Biochemist: Calcineurin subunit B type 2, from Dictyostelia, presents a long, greasy groove rimmed with charges. How does a helical minibinder cover that much hydrocarbon while accommodating the polar edges?

The target, possibly one domain of the protein: MGVSRSTLRTEEIEEIREVSIFSQREIKRLYKRFKRLDKEEKGSINVEDFNQIPELSMNPMLPRIISIFDVNRDGQVNFKQFVKSLSTFHPKADKADKIKILFKVYDINNDGFITRDEIETILTMMVGSNLTKEQISSIVEETLNEADVNGKGKLDYPDFYNSIGSSGCNAENMLSISFNPFE

The starting binder: SKGEVLRALARLAELFILIIILLMLYGDEDPESKEYQEAMKSIREYKKEIQEKVEELKEIIENQ

This is the structural model for those sequences.
Amino acid sequence: MGVSRSTLRTEEIEEIREVSIFSQREIKRLYKRFKRLDKEEKGSINVEDFNQIPELSMNPMLPRIISIFDVNRDGQVNFKQFVKSLSTFHPKADKADKIKILFKVYDINNDGFITRDEIETILTMMVGSNLTKEQISSIVEETLNEADVNGKGKLDYPDFYNSIGSSGCNAENMLSISFNPFE
Amino acid sequence: SKGEVLRALARLAELFILIIILLMLYGDEDPESKEYQEAMKSIREYKKEIQEKVEELKEIIENQ
Repeated sequence: MGVSRSTLRTEEIEEIREVSIFSQREIKRLYKRFKRLDKEEKGSINVEDFNQIPELSMNPMLPRIISIFDVNRDGQVNFKQFVKSLSTFHPKADKADKIKILFKVYDINNDGFITRDEIETILTMMVGSNLTKEQISSIVEETLNEADVNGKGKLDYPDFYNSIGSSGCNAENMLSISFNPFE
Repeated sequence: SKGEVLRALARLAELFILIIILLMLYGDEDPESKEYQEAMKSIREYKKEIQEKVEELKEIIENQ
């Protein structure tokens, strides 16, 4: 994606519609917003561009979430990558694709596994200010014991997928949306 | 309980992504429009659920 343009060409919209569930109106709306974030007019956005949105800048998980959109791992997200990643969370999208994205949020090293250290890092980041390192390490060990059925010392995607549905509900019940932005 | 930590983490990631979607689709809309108001209501609900999940995680960790 070379130069940022004020509007998308018709063939670009159709190309994005083939790989996403967003409507043409939604794609145009997303592009308008994307363009406002891309103040340097690079045709891509990075974590700092997202920090312009106050609701996001205080979120400790923002860098992890942006890294999911950044499939080329160059610190930049072009519009097509952005829309494809967001469309995975459409209510009609494949639930397995949603869970794969959620797994990647926590696979910090992008090696196909969520390790003990990665779970510790995430829990410390989300809840750790008043908790001891021993408390966090203990729950991480318990979490691995529950989910790492083959004793690998880390979680692969099947382990993660199965753990989300282990309480007798499948993953679909965990991923429902109360407001459908696509209608 | 079994899988509770991983389910909470998965839901937290999903909630953050849903908030991004709503902000990108509707964050620049007219604040008096129905679409904007409904999107902001959903964002407030997701933020509340985020806080609840974080407290649940804290309680699980504290009570082990």

Structural biologist: It lays its first helix in the groove, with the second alongside. All the structures and binding effects we discuss are computed, not measured. Substitutions are always on the binder, and the partners they touch are the target's.

Biochemist: Take alanine 13 to leucine, lysine 58 to glutamate and glutamate 62 to phenylalanine. The originals touch Val105 and Tyr106, Val127, and Leu131, respectively. Does affinity improve?

Structural biologist: No, predicted affinity is steady, so the baseline stays. Leu13 adds Ile65 and Leu102, Glu58 adds Leu131, and Phe62 only grazes the target. Neighboring binder residues lose their contacts with Ile65 and Leu102, suggesting that packing is merely redistributed.

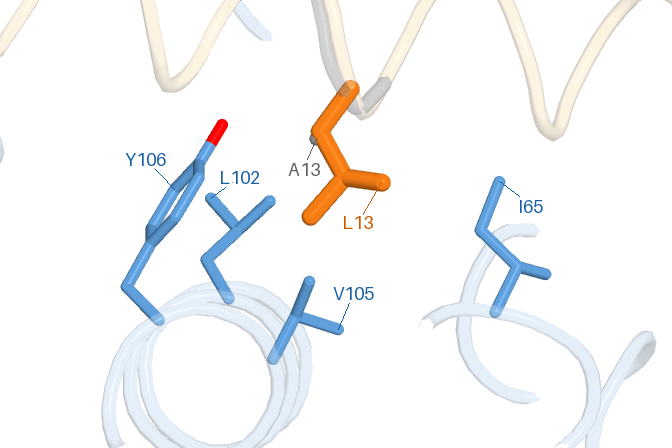
Alanine 13 to leucine near target Ile65, Leu102, Val105 and Tyr106, with the old side chain gray, the new orange and target residues blue. The close-ups each come from a single predicted structure, whose polar contacts are dashed; a bond that most other predictions lack is treated as absent in the text.

Biochemist: How does the candidate with glycine 3 to asparagine, leucine 22 to isoleucine and glutamate 45 to glutamine fare? Gly3's backbone hydrogen-bonds to Glu146, Leu22 touches Phe179, and Glu45 has no partner.

Structural biologist: About equally in the predictions. Asn3 keeps the backbone bond and adds Ser163, Ile22 loses Phe179, and Gln45 brushes Ile177. Small gains and losses may cancel.

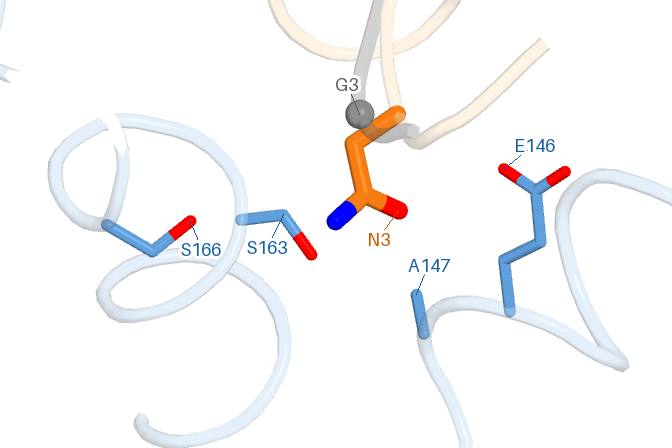
Glycine 3 to asparagine near target Glu146 and Ser163.

Biochemist: Should arginine 7 to asparagine and lysine 58 to arginine go into affinity maturation? Arg7 bonds to Ser163's backbone and lies against Ile164 and Met174; Lys58 touches Val127.

Structural biologist: Optional; predicted binding seems unaffected, so we leave them out. Asn7 hydrogen-bonds to Ser167 and Ile164's backbone, and Arg58 to Val127's backbone. One hydrogen-bond donor apparently replaces another at position 7.

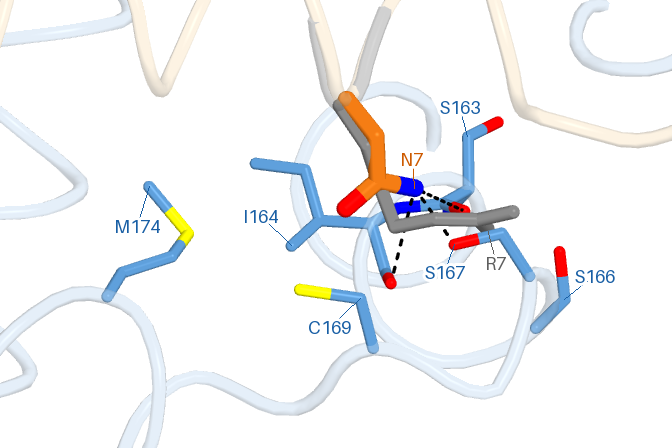
Arginine 7 to asparagine near target Ser163, Ile164 and Ser167.

Biochemist: Do isoleucine 19 to valine, methionine 24 to alanine and glutamate 45 to serine raise affinity? Only Met24 has steady partners: Arg33, Leu37 and Phe82.

Structural biologist: No, computed affinity holds level. Ala24 scarcely reaches Phe82, and the other two remain unengaged. The contacts don't explain why losing that packing costs nothing apparent.

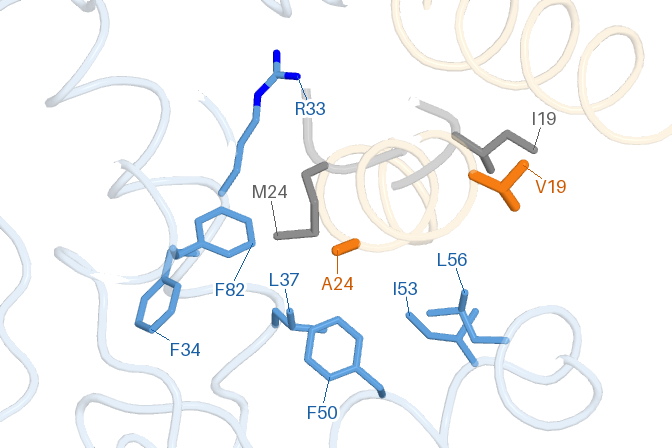
Methionine 24 to alanine and isoleucine 19 to valine, with target Arg33, Leu37 and Phe82.

Biochemist: How do arginine 11 to glycine and phenylalanine 16 to methionine compare? Arg11 skims Met174 through Ser176; Phe16 sits against Asn59, Met61, Ile65 and Met126.

Structural biologist: They are predicted to fare about equally. Gly11 makes no contact, and Met16 retains Asn59 and Ile65. A flexible hydrophobic chain may stand in adequately for the ring.

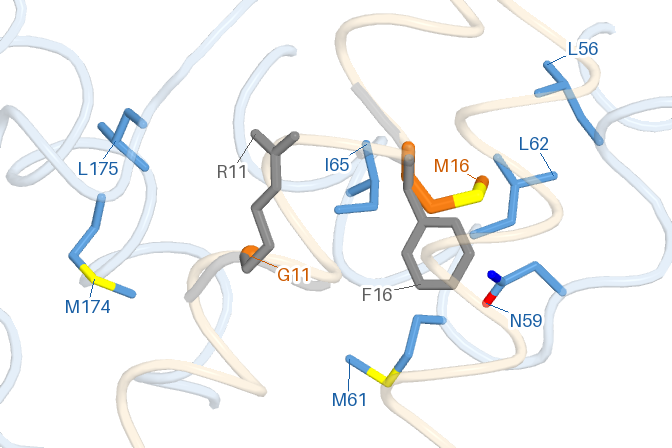
Phenylalanine 16 to methionine and arginine 11 to glycine, with target Asn59, Ile65 and Met174.

Biochemist: Should we advance lysine 2 to methionine and arginine 7 to glutamate? Lys2's backbone bonds to Ser166, and Arg7 still engages Ser163, Ile164 and Met174.

Structural biologist: No; they seem to undermine predicted binding. Met2 settles against Ile139, Glu142, Thr143 and Glu146, but Glu7 hardly touches Ile164. Unlike arginine or asparagine, glutamate's side chain cannot donate to a backbone carbonyl. That may explain the loss, although Met2 could contribute.

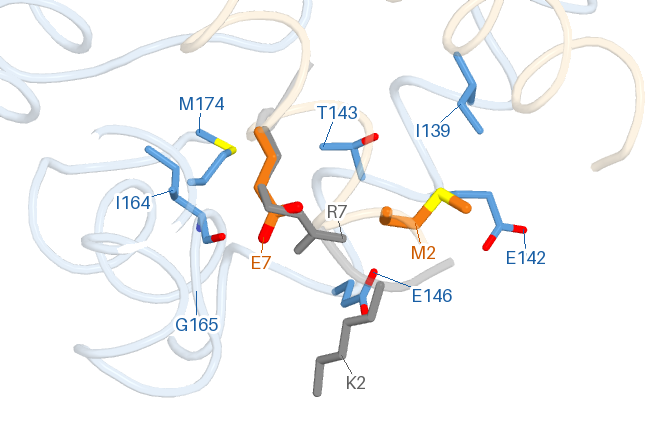
Arginine 7 to glutamate and lysine 2 to methionine, with target Glu142, Glu146 and Ile164.

Biochemist: Does affinity rise with leucine 18 to glutamine, lysine 47 to glutamate and glutamine 64 to leucine? Leu18 touches Ile177, Lys47 grazes Glu55, and Gln64 bonds to the backbones of Gln135 and Ile139.

Structural biologist: No, modelled affinity is steady. Gln18 bonds to Phe89's backbone, Glu47 loses contact, and Leu64 rests on Ser138 and Ile139 without hydrogen bonds. Polar and nonpolar contacts may simply trade off.

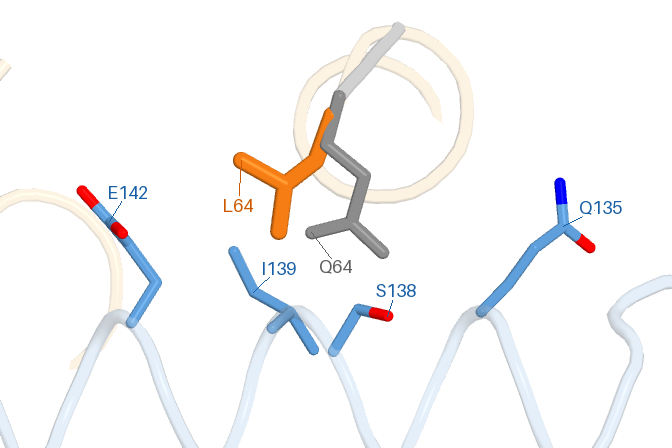
Glutamine 64 to leucine near target Gln135, Ser138 and Ile139.

Biochemist: What about isoleucine 17 to leucine, glutamate 35 to serine and tyrosine 46 to lysine? Ile17 touches Ile65 and Phe89, Glu35 pairs with Arg25 and Arg29, and Tyr46 brushes Ile177 and Ser178.

Structural biologist: That candidate fares about equally in the models. Leu17 adds Ile68, while Ser35 and Lys46 are left without partners. Either the salt bridges matter little or the added packing offsets them.

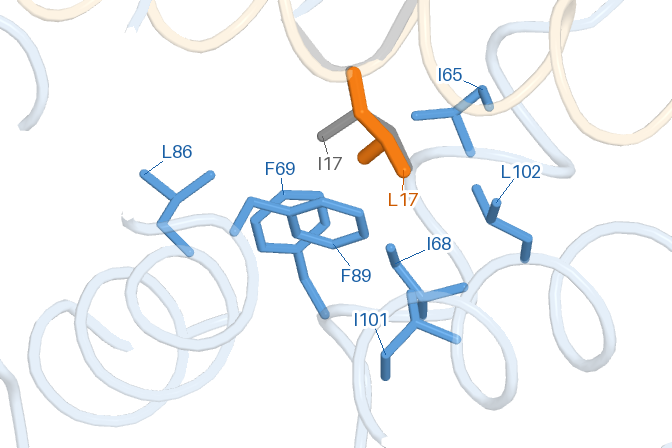
Isoleucine 17 to leucine near target Ile65, Ile68 and Phe89.

Biochemist: Do isoleucine 43 to threonine and leucine 57 to tryptophan belong in affinity maturation? Ile43 has no steady partner; Leu57 touches Leu123 and Val127.

Structural biologist: Yes; they seem to boost predicted binding, giving a new baseline. Trp57 lies on Leu123 and Ile139, and Thr43 stays unengaged. The pose shifts, bringing binder Leu6 onto Phe160 and Ile164 and binder Leu25 onto Phe182. That reseating may matter more than the ring itself.

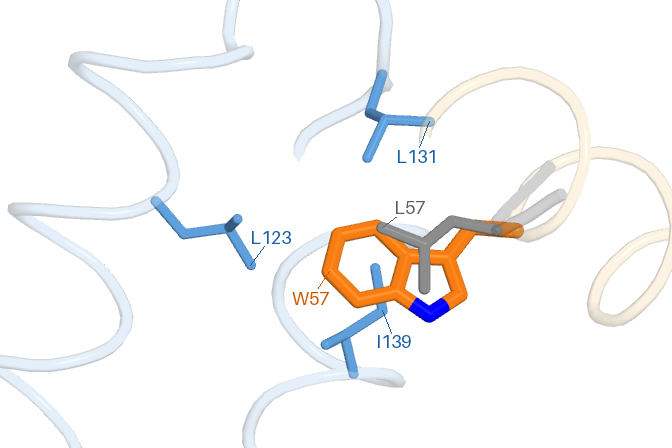
Leucine 57 to tryptophan near target Leu123 and Ile139, with the old binder laid onto the new pose.

Biochemist: Is affinity improved by phenylalanine 16 to leucine, leucine 23 to asparagine and tyrosine 26 to glutamate? The originals now touch Pro60, Met61 and Met126; Glu55 and Leu56; and Phe179 and Pro181, respectively.

Structural biologist: No, predicted affinity drops sharply. Leu16 meets Asn59 and Ile65, Asn23 meets Ile53 and Arg33, and Glu26 pairs with Arg33. The pose moves again, and binder Leu6 loses Phe160 and Ile164. The new polar contacts probably cannot repay the lost hydrophobic cover, though no substitution is isolated.

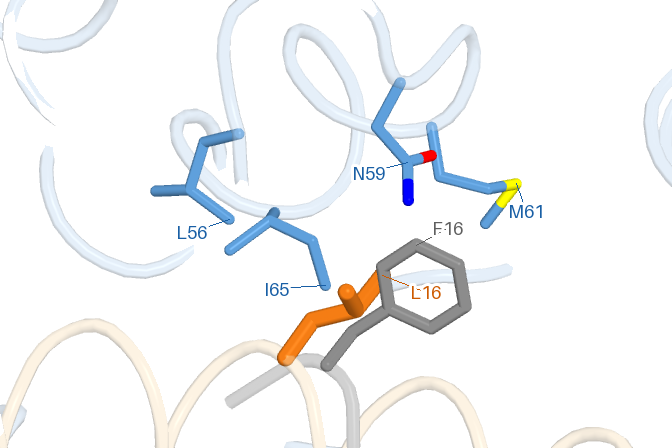
Phenylalanine 16 to leucine near target Asn59, Met61 and Ile65, with the old binder laid onto the new pose.

Biochemist: How do leucine 12 to isoleucine, leucine 25 to aspartate and aspartate 28 to glutamate fare? Leu12 touches Met126, Leu25 rests on Pro181 and Phe182, and Asp28 pairs with Arg36.

Structural biologist: Far worse, by prediction. Ile12 keeps Met126 and Glu28 switches to Arg33, but Asp25 only skims Leu30, Arg33 and Phe182. The least conservative change is the likeliest cause, since a carboxylate is costly to strip of water beside nonpolar residues.

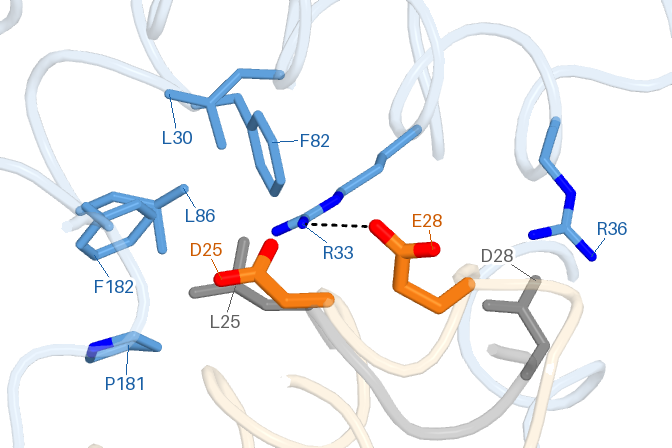
Leucine 25 to aspartate and aspartate 28 to glutamate, with target Arg33, Arg36, Pro181 and Phe182.

Biochemist: Should we take forward glutamate 4 to arginine, isoleucine 17 to leucine and tyrosine 26 to phenylalanine? Glu4's backbone bonds to Glu146, and Ile17 touches Ile65, Phe89 and Leu175. Tyr26 lies on Phe179 and Pro181, bonding to the latter's backbone.

Structural biologist: Yes; computed binding seems stronger, and this becomes the baseline. Arg4 keeps the backbone bond, Leu17 adds Val105, and Phe26 gives up its hydrogen bond but adds Arg33. Removing a negative charge near Glu146 may help, as may fuller packing. Leu17 came with no gain in its earlier combination, so credit is uncertain.

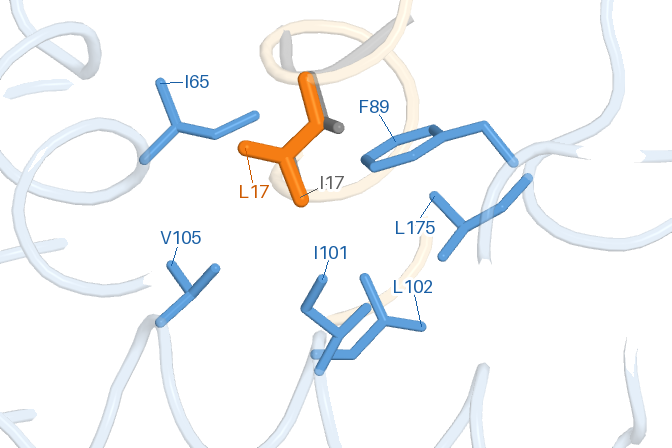
Isoleucine 17 to leucine near target Ile65, Phe89, Val105 and Leu175.

Biochemist: Do leucine 6 to valine and alanine 10 to isoleucine improve affinity? Leu6 touches Thr143, Leu155, Phe160, Ser163 and Ile164; Ala10 touches Ile164.

Structural biologist: No, expected affinity is steady. Val6 retreats to Glu146, Ser163 and Ser167, while Ile10 covers Phe160, Ile164 and Cys169. Bulk added one helical turn along seems to compensate.

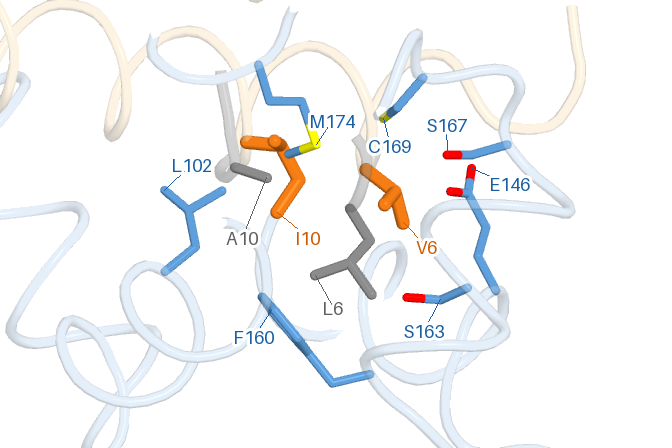
Leucine 6 to valine and alanine 10 to isoleucine, with target Glu146, Phe160 and Cys169.

Biochemist: How do leucine 22 to asparagine, glutamate 29 to phenylalanine and lysine 48 to glutamate compare? Leu22 touches Ile177 and Phe179, Glu29 pairs with Arg36, and Lys48 is free.

Structural biologist: About equally, the models say. Asn22 and Phe29 make only glancing contacts, and Glu48 none. Binder Ile21 and Leu25 take over Ile177 and Phe179, perhaps cushioning the loss.

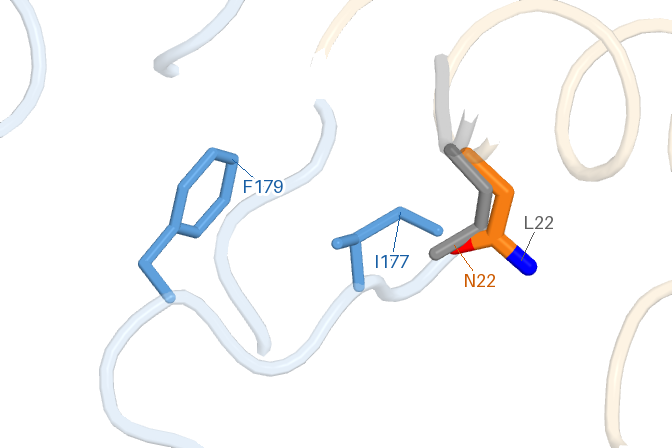
Leucine 22 to asparagine near target Ile177 and Phe179.

Biochemist: Should threonine 43 to valine, valine 54 to alanine and tryptophan 57 to leucine go forward? Thr43 is unengaged, Val54 touches Val127 and Leu131, and Trp57 touches Leu123 and Ile139.

Structural biologist: Yes; they seem to strengthen predicted binding, so the baseline changes. Val43 grazes Glu55, Ala54 meets Val127 and Asn130, and Leu57 keeps Ile139. Binder Leu12 gains Val127 and binder Leu18 gains Phe89, so less bulk on the second helix may let the first settle. Tryptophan is evidently dispensable here.

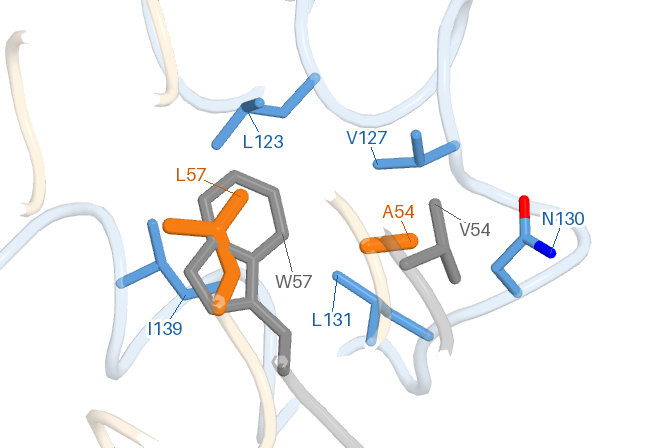
Valine 54 to alanine and tryptophan 57 to leucine, with target Val127, Asn130 and Ile139.

Biochemist: Does affinity improve with methionine 24 to isoleucine, aspartate 28 to alanine and glutamate 29 to glycine? Met24 touches Phe50, Leu56 and Ile66; Asp28 pairs with Arg36, and Glu29 with Arg33 and Arg36.

Structural biologist: No, predicted affinity is unchanged. Ile24 meets Phe50 and Phe82, Ala28 keeps Ile53, and Gly29 brushes Arg36. The loop's salt bridges vanish, but binder Glu35 picks up Arg33, possibly compensating.

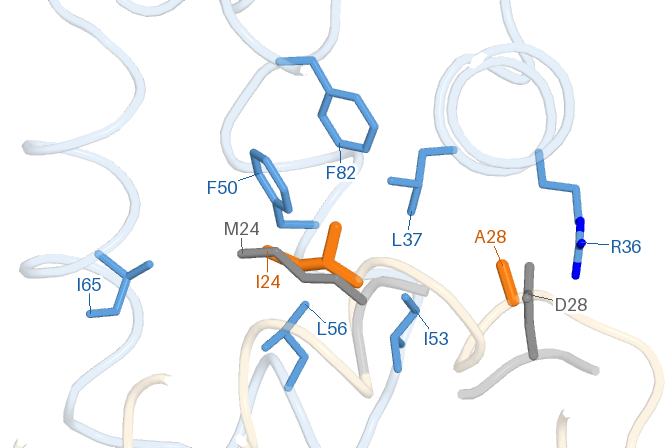
Methionine 24 to isoleucine and aspartate 28 to alanine, with target Arg36, Phe50, Ile53 and Phe82.

Biochemist: Which design is best overall?

Structural biologist: The one that brought in Ala54. Its other differences from the start are Arg4, Leu17, Phe26 and Val43. It is predicted to bind far better, with a confidently modelled interface.

Its sequence: SKGRVLRALARLAELFLLIIILLMLFGDEDPESKEYQEAMKSVREYKKEIQEKAEELKEIIENQ

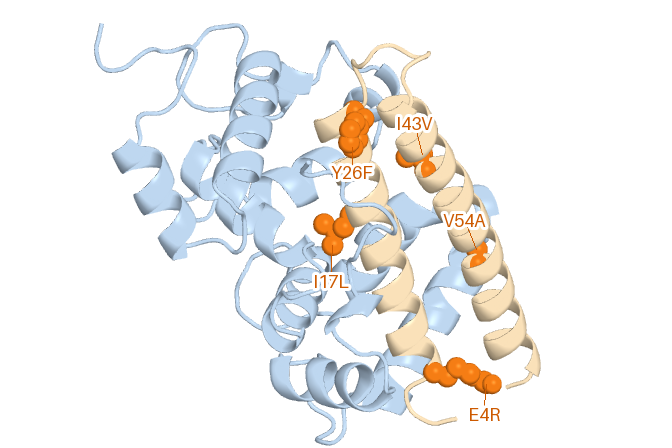
The final complex, with the target pale blue, the binder pale orange and side chains that differ from the start as orange spheres.

Biochemist: So what does this target want?

Structural biologist: The predictions favor a continuous hydrophobic face on the first helix. Binder Leu6 and Leu9 cover the target's Phe160 and Tyr106 region, while binder Phe16, Leu17, Ile20 and Ile21 fill the middle around target Met61, Ile65 and Phe89. Binder Leu23 covers target Leu56, and binder Leu25 and Phe26 hold target Phe179, Pro181 and Phe182.

Elsewhere on the binder, they favor a hydrogen-bond donor at 7, backbone bonds from the first turn to target Glu146, and modest nonpolar side chains at 54 and 57. Positions 22 and 24 are forgiving, as are the rim's salt bridges. They disfavor combinations that put acids at 7, 25 or 26, or asparagine at 23, even when a new salt bridge forms.